# Reshaping a minibinder for a WXG100 family protein

The target is a WXG100 family type VII secretion target from Anaerolineae.

Target sequence: MTVIRIDPGEVQSTGGQFLNMQSEVEGLVSRARSMMSNLEGQFTGARAGKIFSQWRDMQGSLTSAINTLQEAGNLLNRAAQDFSEVDRL

Starting 90-residue minibinder: MSEEIEKIIENPLNALLRLLKLALELAPDAPSEEAIEFMKEILDLLASRMPHNPKLKRKAEKMKKALEKGEETGDPEEAVEDFLDAFNEQ

Folding the sequences together gives this model.
Amino acid sequence: MTVIRIDPGEVQSTGGQFLNMQSEVEGLVSRARSMMSNLEGQFTGARAGKIFSQWRDMQGSLTSAINTLQEAGNLLNRAAQDFSEVDRL
Amino acid sequence: MSEEIEKIIENPLNALLRLLKLALELAPDAPSEEAIEFMKEILDLLASRMPHNPKLKRKAEKMKKALEKGEETGDPEEAVEDFLDAFNEQ
Repeated sequence: MTVIRIDPGEVQSTGGQFLNMQSEVEGLVSRARSMMSNLEGQFTGARAGKIFSQWRDMQGSLTSAINTLQEAGNLLNRAAQDFSEVDRL
Repeated sequence: MSEEIEKIIENPLNALLRLLKLALELAPDAPSEEAIEFMKEILDLLASRMPHNPKLKRKAEKMKKALEKGEETGDPEEAVEDFLDAFNEQ
């Protein structure tokens, strides 16, 4: 405990940074999905199939990153609240 | 703590850039204005949010400058070529 200094305000700010990044990444993924949908309508053949297969394969990784940012942000905001309550005691 | 954010997003953003690089290589025509703006947003995120990865930050800045130069000169094929050169640079 004494090895790590905990400032509830810094913890809350860091939690907010994770949630802000979640929102930005979600926006990028949504736009990438639209662009890939347009490409799917324009291109056929083995090379196009490889690109669409790679897009499908990375959906799990993108979703995992988004979920991790959300979970980390929510945990840090919860921890900041808990630290503030302890200080009042 | 910001290092943890960088680690979480680095691989997904690089994968998006690789996907877009492949899409640009398939395109028979110059990339759309929308695609260029999307690439610039990814590169801004990498350059502005990755202070603990200066090599990636510098690479993203070079790639963004390549796109901006193409917009100024009106030569989208040269811009894509410069973008891909910066992407492949060590």

All structures and effects on binding described here come from computation, not from experiment.

## The salt bridges of helix 2 and the face of helix 1

When E41F and R49T are introduced into the binder's helix 2, the predicted complex is weaker. Originally E41 forms a salt bridge with target R31, while R49 pairs with target E24 and lies against M21. Both charges disappear, but the mutant cannot be placed reliably on the target, so blaming the lost bridges is only an inference. The starting design remains the baseline.

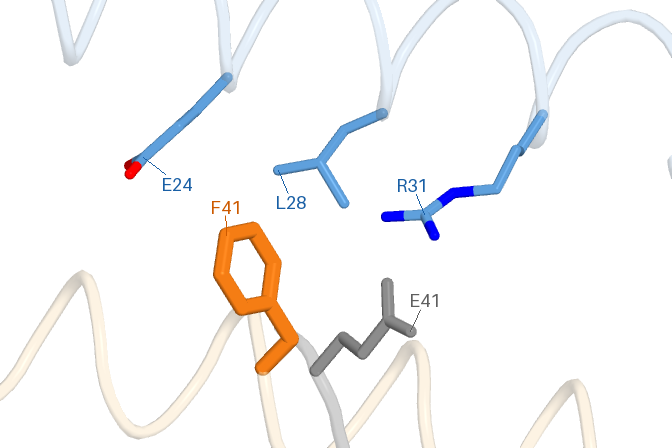
Binder E41F near target E24, L28 and R31, with the old side chain gray, the new one orange and target residues blue. Dashes in these pictures mark polar contacts in a single prediction; a bond that most other predictions lack is treated as absent in the text.

If we introduce L22F and E41D, we see tighter predicted binding. On helix 1, L22 only grazes target I51 and Q54, whereas the larger phenylalanine settles against target M36, I51, Q54, W55 and M58. The shorter D41 keeps the bridge to target R31. Binder N11 also gains a hydrogen bond to target S64, and binder A15 meets target S61. Filling a mostly hydrophobic pocket is the likelier explanation, and both replacements enter the baseline.

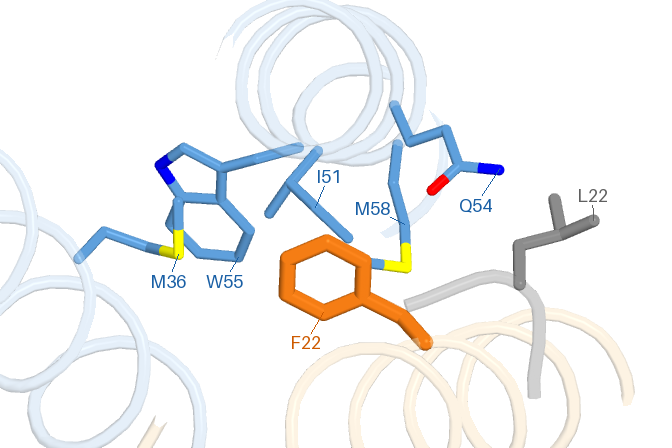
Binder L22F among target M36, I51, Q54, W55 and M58, with the old binder laid onto the new pose.

The binder now receives I9L and R49A, and the predicted outcome is an improvement. On helix 1, L9 keeps isoleucine's contact with target F18 and adds M21. A49 still touches target M21 but gives up the bridge to E24, and binder A15, L19 and M50 lose contacts. Better nonpolar packing may outweigh these losses, though neither replacement is tested alone. Both are carried forward.

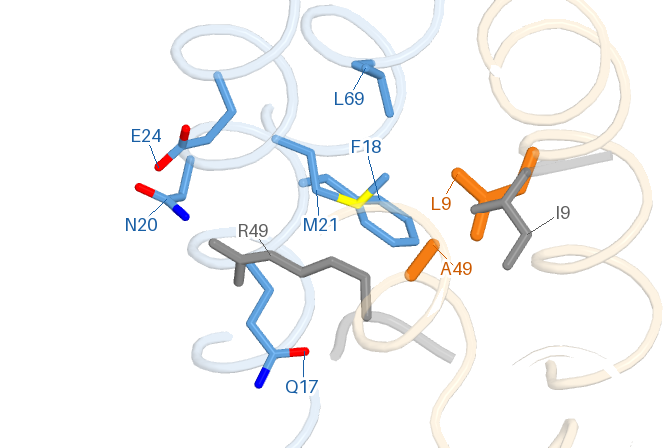
Binder R49A and I9L with target Q17, F18, N20, M21, E24 and L69.

## The end of helix 1 and the patch around target R47

With E25R and D29T, the binder is predicted to hold the target about as firmly. E25 loses its backbone hydrogen bond with target R47, and the arginine only skims that area. T29 stays against target F43 but cannot keep aspartate's salt bridge to R47. These polar links apparently contribute little overall, and the baseline stands.

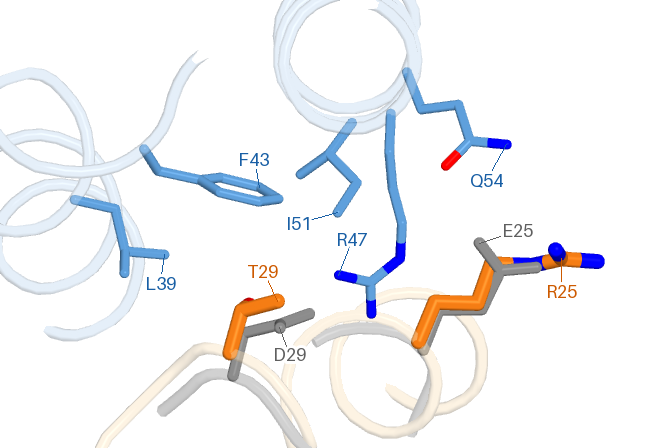
Binder D29T and E25R with target L39, F43, R47, I51 and Q54.

When D29Y and F38L are introduced, the modelled complex is tighter. Y29 trades the salt bridge for a hydrogen bond to target R47 and spreads its ring across L39, F43, R47 and I51. On helix 2, L38 retains target L28, R31 and A32 but releases M35, and binder E25 loses its bond to target R47. Tyrosine plausibly suits this greasy patch with a polar edge, although the leucine may contribute too. Both join the baseline.

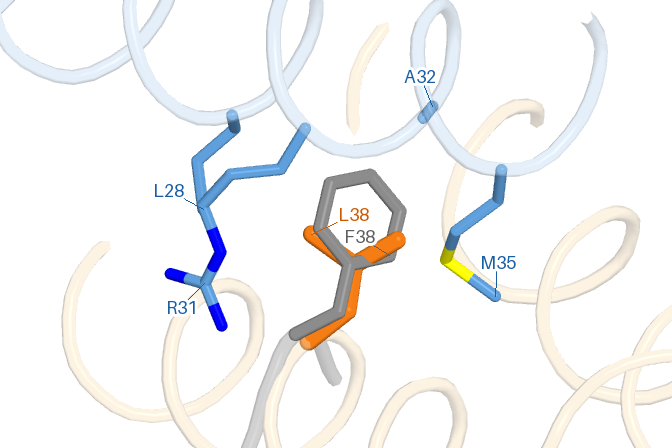
Binder F38L beside target L28, R31, A32 and M35.

## The centre of the interface and its flanks

If we introduce R18Q and L45V, we see looser predicted binding. R18, on helix 1, lies along target M58 and hydrogen-bonds to S61, while glutamine hardly reaches either. On helix 2, V45 keeps the contact with target E24 and adds L28. The lost arginine contacts may matter, as may valine's poorer fit to a helical backbone.

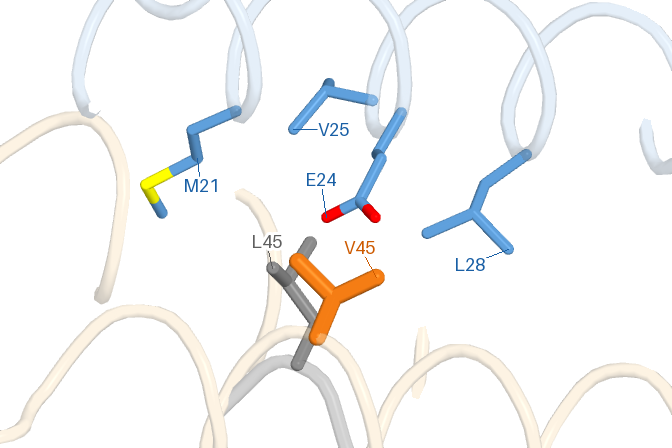
Binder L45V beside target M21, E24, V25 and L28.

The binder is changed by F22L and E34F, and the predicted outcome is a decline. Leucine keeps target W55 and M58 but lets go of M36, I51 and Q54. On helix 2, F34 makes less contact with target M35 than glutamate does. New contacts from binder L19 and L26 do not compensate, consistent with the pocket preferring a ring at position 22.

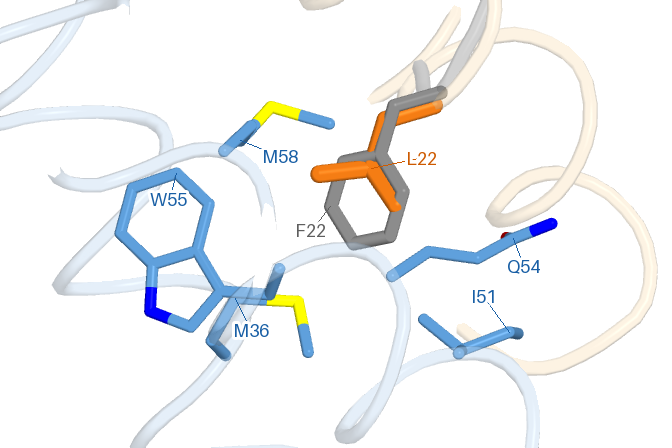
Binder F22L among target M36, I51, Q54, W55 and M58.

With N11F and R18N, the binder is expected to hold the target less firmly. F11 covers target S61, S64 and A65 but sacrifices the hydrogen bond to S64. N18 keeps target M58, which binder L19 now also meets, but loses the bond to target S61. Added packing seems a poor exchange for hydrogen bonds along this polar flank of helix 1.

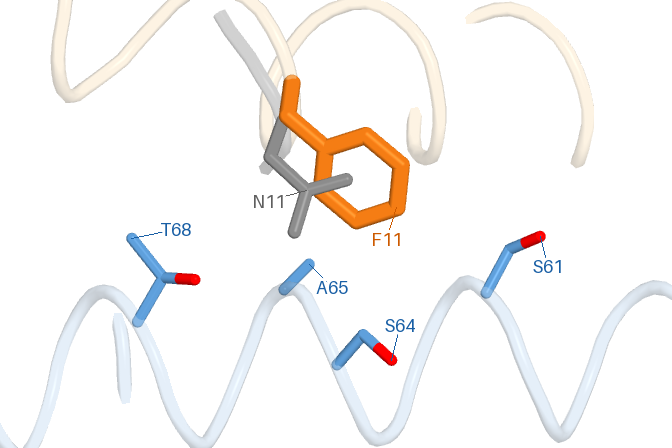
Binder N11F near target S61, S64, A65 and T68.

When E37Q and L45N are introduced into helix 2, the predicted complex is weaker. Binder position 37 only brushes target R31 before and after. N45 hydrogen-bonds to target E24 where leucine rests against it. An exposed hydrogen bond competes with water and may not repay the lost nonpolar surface, though removing a negative charge near target R31 could also hurt.

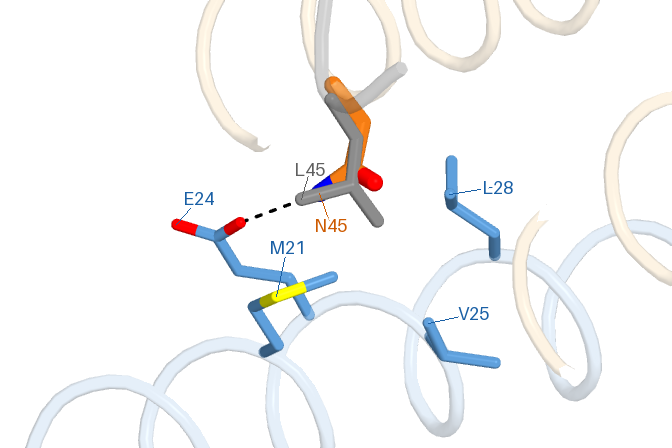
Binder L45N beside target M21, E24, V25 and L28.

If we introduce L19W and I42M, we see much looser predicted binding. L19, midway along helix 1, sits lightly among target L28, V29, A32, W55, M58 and L62. Tryptophan presses on A32, W55 and L62, while binder E25 loses its hydrogen bond to target Q54, and binder L26 and E34 leave target M35. Binder M42 preserves isoleucine's contact with target L28, so I suspect the bulky indole props the surfaces apart.

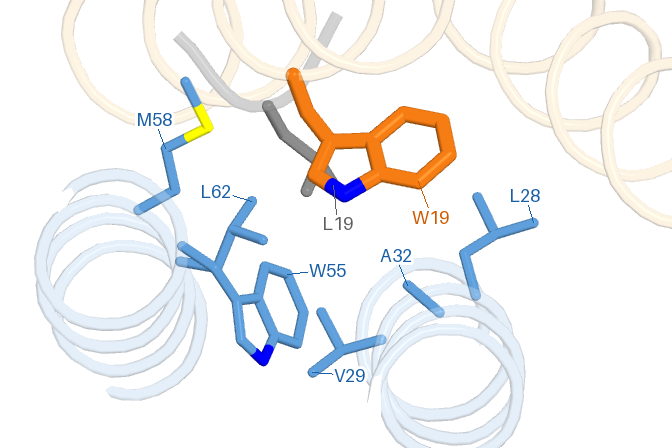
Binder L19W among target L28, V29, A32, W55, M58 and L62.

Helix 1 is changed by A15I and L16W, and the predicted outcome is a steep decline. In the baseline, binder A15 lies just within reach of target S61, L62 and A65, and binder L16 rests on target V25. The mutant yields no trustworthy bound arrangement. Crowding by the larger side chains is plausible, but there are no new contacts to inspect.

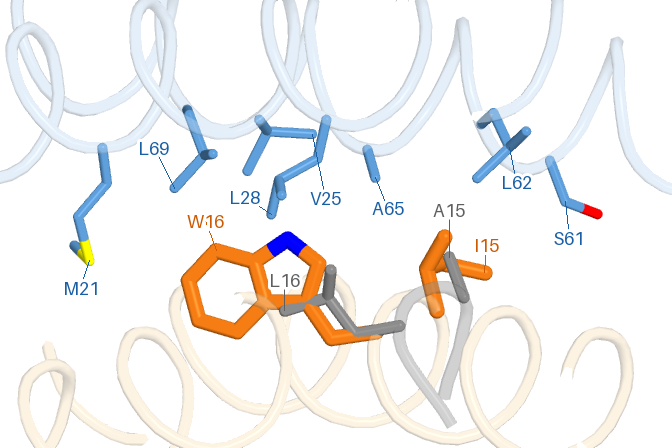
Binder A15I and L16W with target M21, V25, L28, S61, L62, A65 and L69.

With E34R and L45M, the binder holds the target about as firmly in the prediction. R34 keeps the contact with target M35 despite the reversed charge, and M45 extends from target E24 to M21 and V25. Touching more of the target brings no evident gain, and neither replacement is kept.

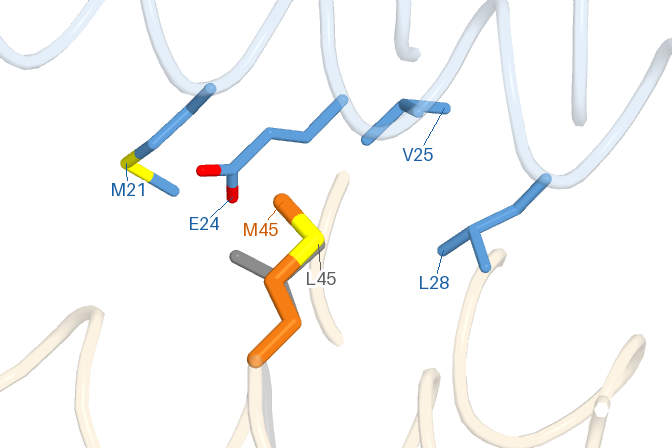
Binder L45M beside target M21, E24, V25 and L28.

When A15V and L19I are introduced, the computed complex is far weaker. V15 now bears on target S61, L62 and A65, while I19 remains in light contact with its surroundings. Binder L26 gains target I51, but binder R18 and E25 lose their hydrogen bonds and F22 loses target M36. Both new side chains branch close to the backbone, which may disturb how helix 1 seats.

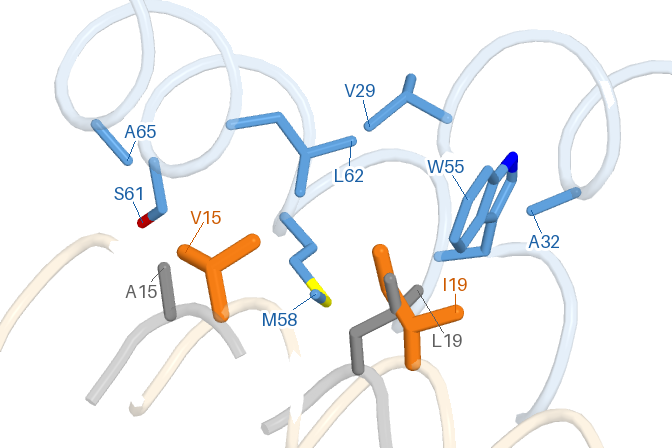
Binder L19I and A15V with target V29, A32, W55, M58, S61, L62 and A65.

If we introduce R18Y and A49D, we see roughly steady predicted binding. Y18 loses the hydrogen bond to target S61 and only grazes M58. D49 leaves target M21 without finding a lasting partner, while binder M50 picks up target Q17. Arginine at binder position 18 therefore looks dispensable, which shifts suspicion toward L45V and N11F in the earlier mutants. The baseline is unchanged.

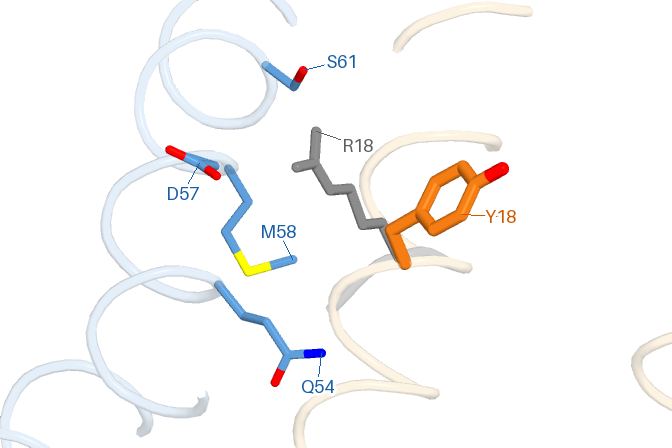
Binder R18Y near target Q54, D57, M58 and S61.

The binder receives F22L and L45M, and the predicted outcome is a decline. L22 again holds only target W55 and M58, and M45 again spans target M21, E24 and V25. Binder A15 and L19 gain contacts, while A49 loses target M21. Since L45M is tolerated alongside E34R and both F22L mutants fall behind, the missing ring is the probable cause.

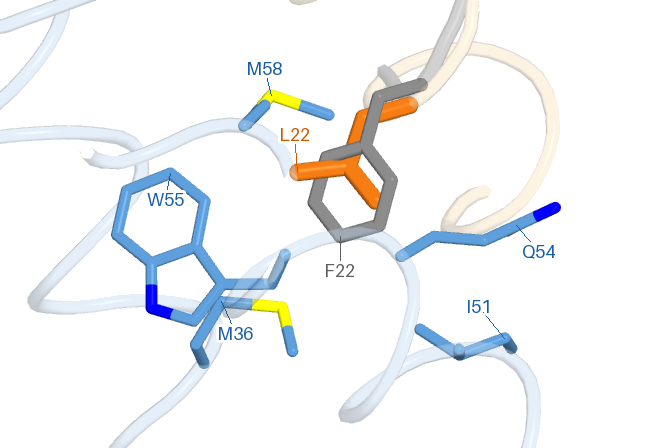
Binder F22L with target M36, I51, Q54, W55 and M58.

With L19A and E34Q, the binder is predicted to hold the target much less firmly. Q34 still meets target M35. Binder A19 sits against target M58 and L62, and binder A15 also meets L62, yet binder L16, R18 and L38 lose their packing with target V25, M58 and R31, respectively. Despite its light contacts, L19 may be a spacer that sets how the helices meet.

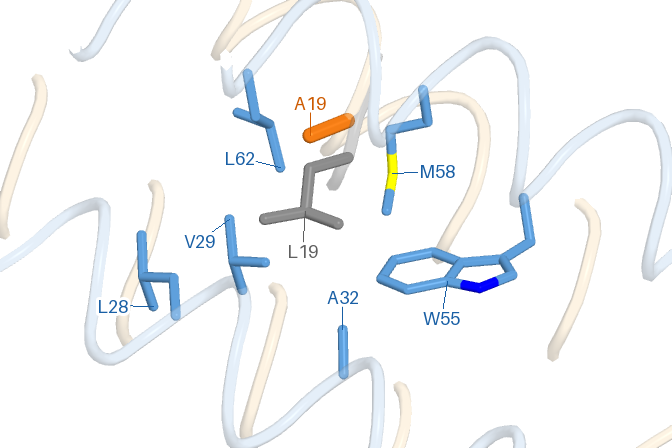
Binder L19A among target L28, V29, A32, W55, M58 and L62.

## Around the rim of the interface

When E25K and A35E are introduced, the predicted complex is much weaker. K25 loses glutamate's hydrogen bond to target Q54. On helix 2, binder E35 presses against target M35, which alanine scarcely reaches, and binder L26 loses that same methionine. Since E25R is tolerated on an earlier baseline, the likelier problem is a larger, charged residue in the nonpolar space at binder position 35.

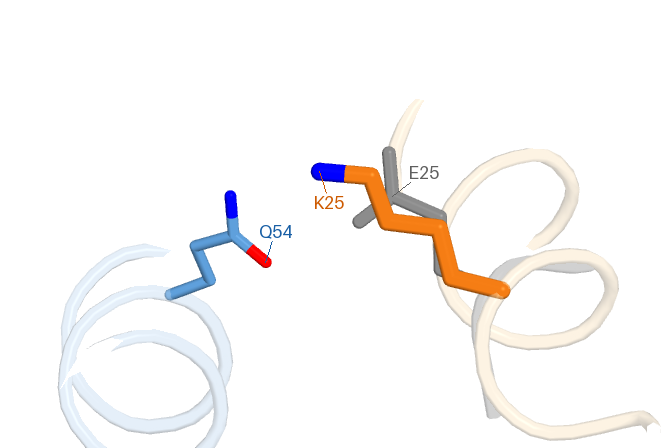
Binder E25K beside target Q54.

If we introduce I5H and E25L, we see essentially steady predicted binding. Near the start of helix 1, H5 keeps target F18 but drops T14. L25 gives up the hydrogen bond to target Q54, and binder L19 gains target L28. That bond thus seems inessential, which supports the suspicion about A35E. Neither replacement is adopted.

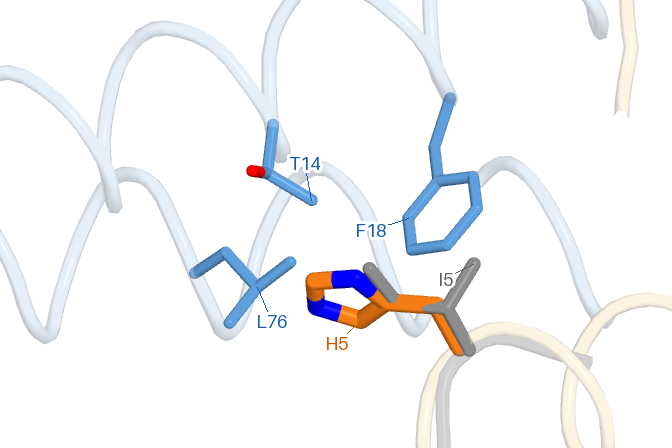
Binder I5H near target T14, F18 and L76.

Helix 2 is changed by E37Y and L45Y, and the predicted outcome is a decline. Y37, like glutamate, only brushes target R31, while Y45 adds target M21 to E24. Binder L19 and M50 gain contacts, but A49 loses target M21 and the distant Y29 loses its hydrogen bond to target R47. A ring at position 45 may shift the binder, though the contacts do not settle the cause.

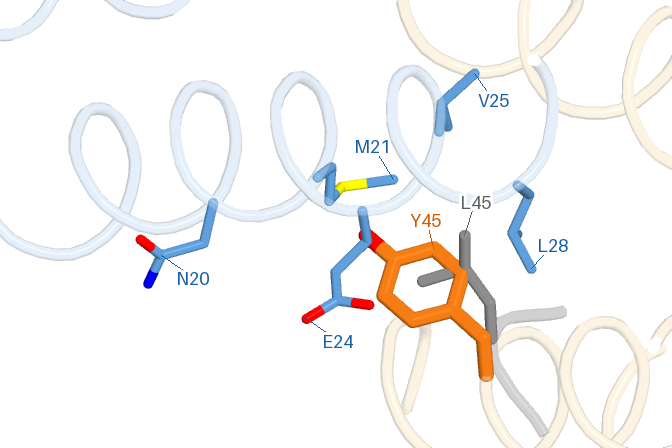
Binder L45Y beside target N20, M21, E24, V25 and L28.

## The whole interface

The best design carries I9L, L22F, D29Y, F38L, E41D and R49A. It is predicted to bind far better than the starting design, with a confidently modelled interface.

Final sequence: MSEEIEKILENPLNALLRLLKFALELAPYAPSEEAIELMKDILDLLASAMPHNPKLKRKAEKMKKALEKGEETGDPEEAVEDFLDAFNEQ

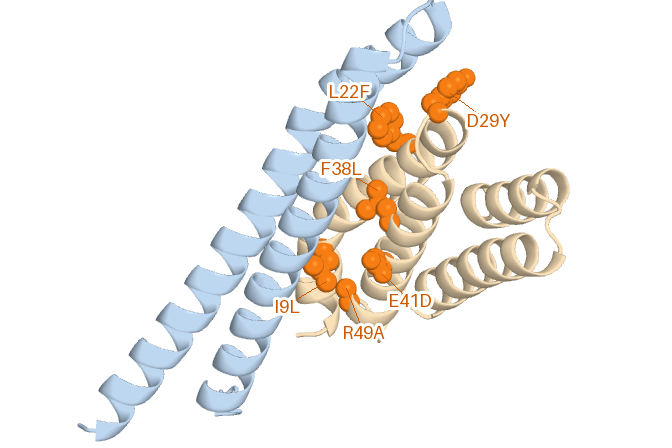
The final complex, with the target pale blue, the binder pale orange and side chains that differ from the start as orange spheres.

The predictions favor a largely hydrophobic helix 1 laid along the target's helices. Binder I5, I8 and L9 gather around target F18, P12 meets target A65, T68 and L69, L16 covers target V25, and L26 meets target M35, M36 and L39. The best-supported preference is phenylalanine at binder position 22, in the pocket around target W55. Tyrosine at 29 appears to suit target F43 and R47, although it is never tested alone.

On helix 2, the favored design places aliphatic L38 and I42 against target L28, an acid at 41 opposite target R31, and leucine at 45, where methionine also seems acceptable. Back on helix 1, polar N11 may be worth keeping for target S64, whereas the polar links from binder positions 18, 25 and 49 can be given up.

The predictions most strongly disfavor mutants that enlarge binder A15, alter the size or branching of L19, or put glutamate in place of A35, although each includes a second replacement. This target appears to want aromatic rings where it has room for them, with alanine at 15 and 35 and leucine at 19 letting the rest of the binder sit close.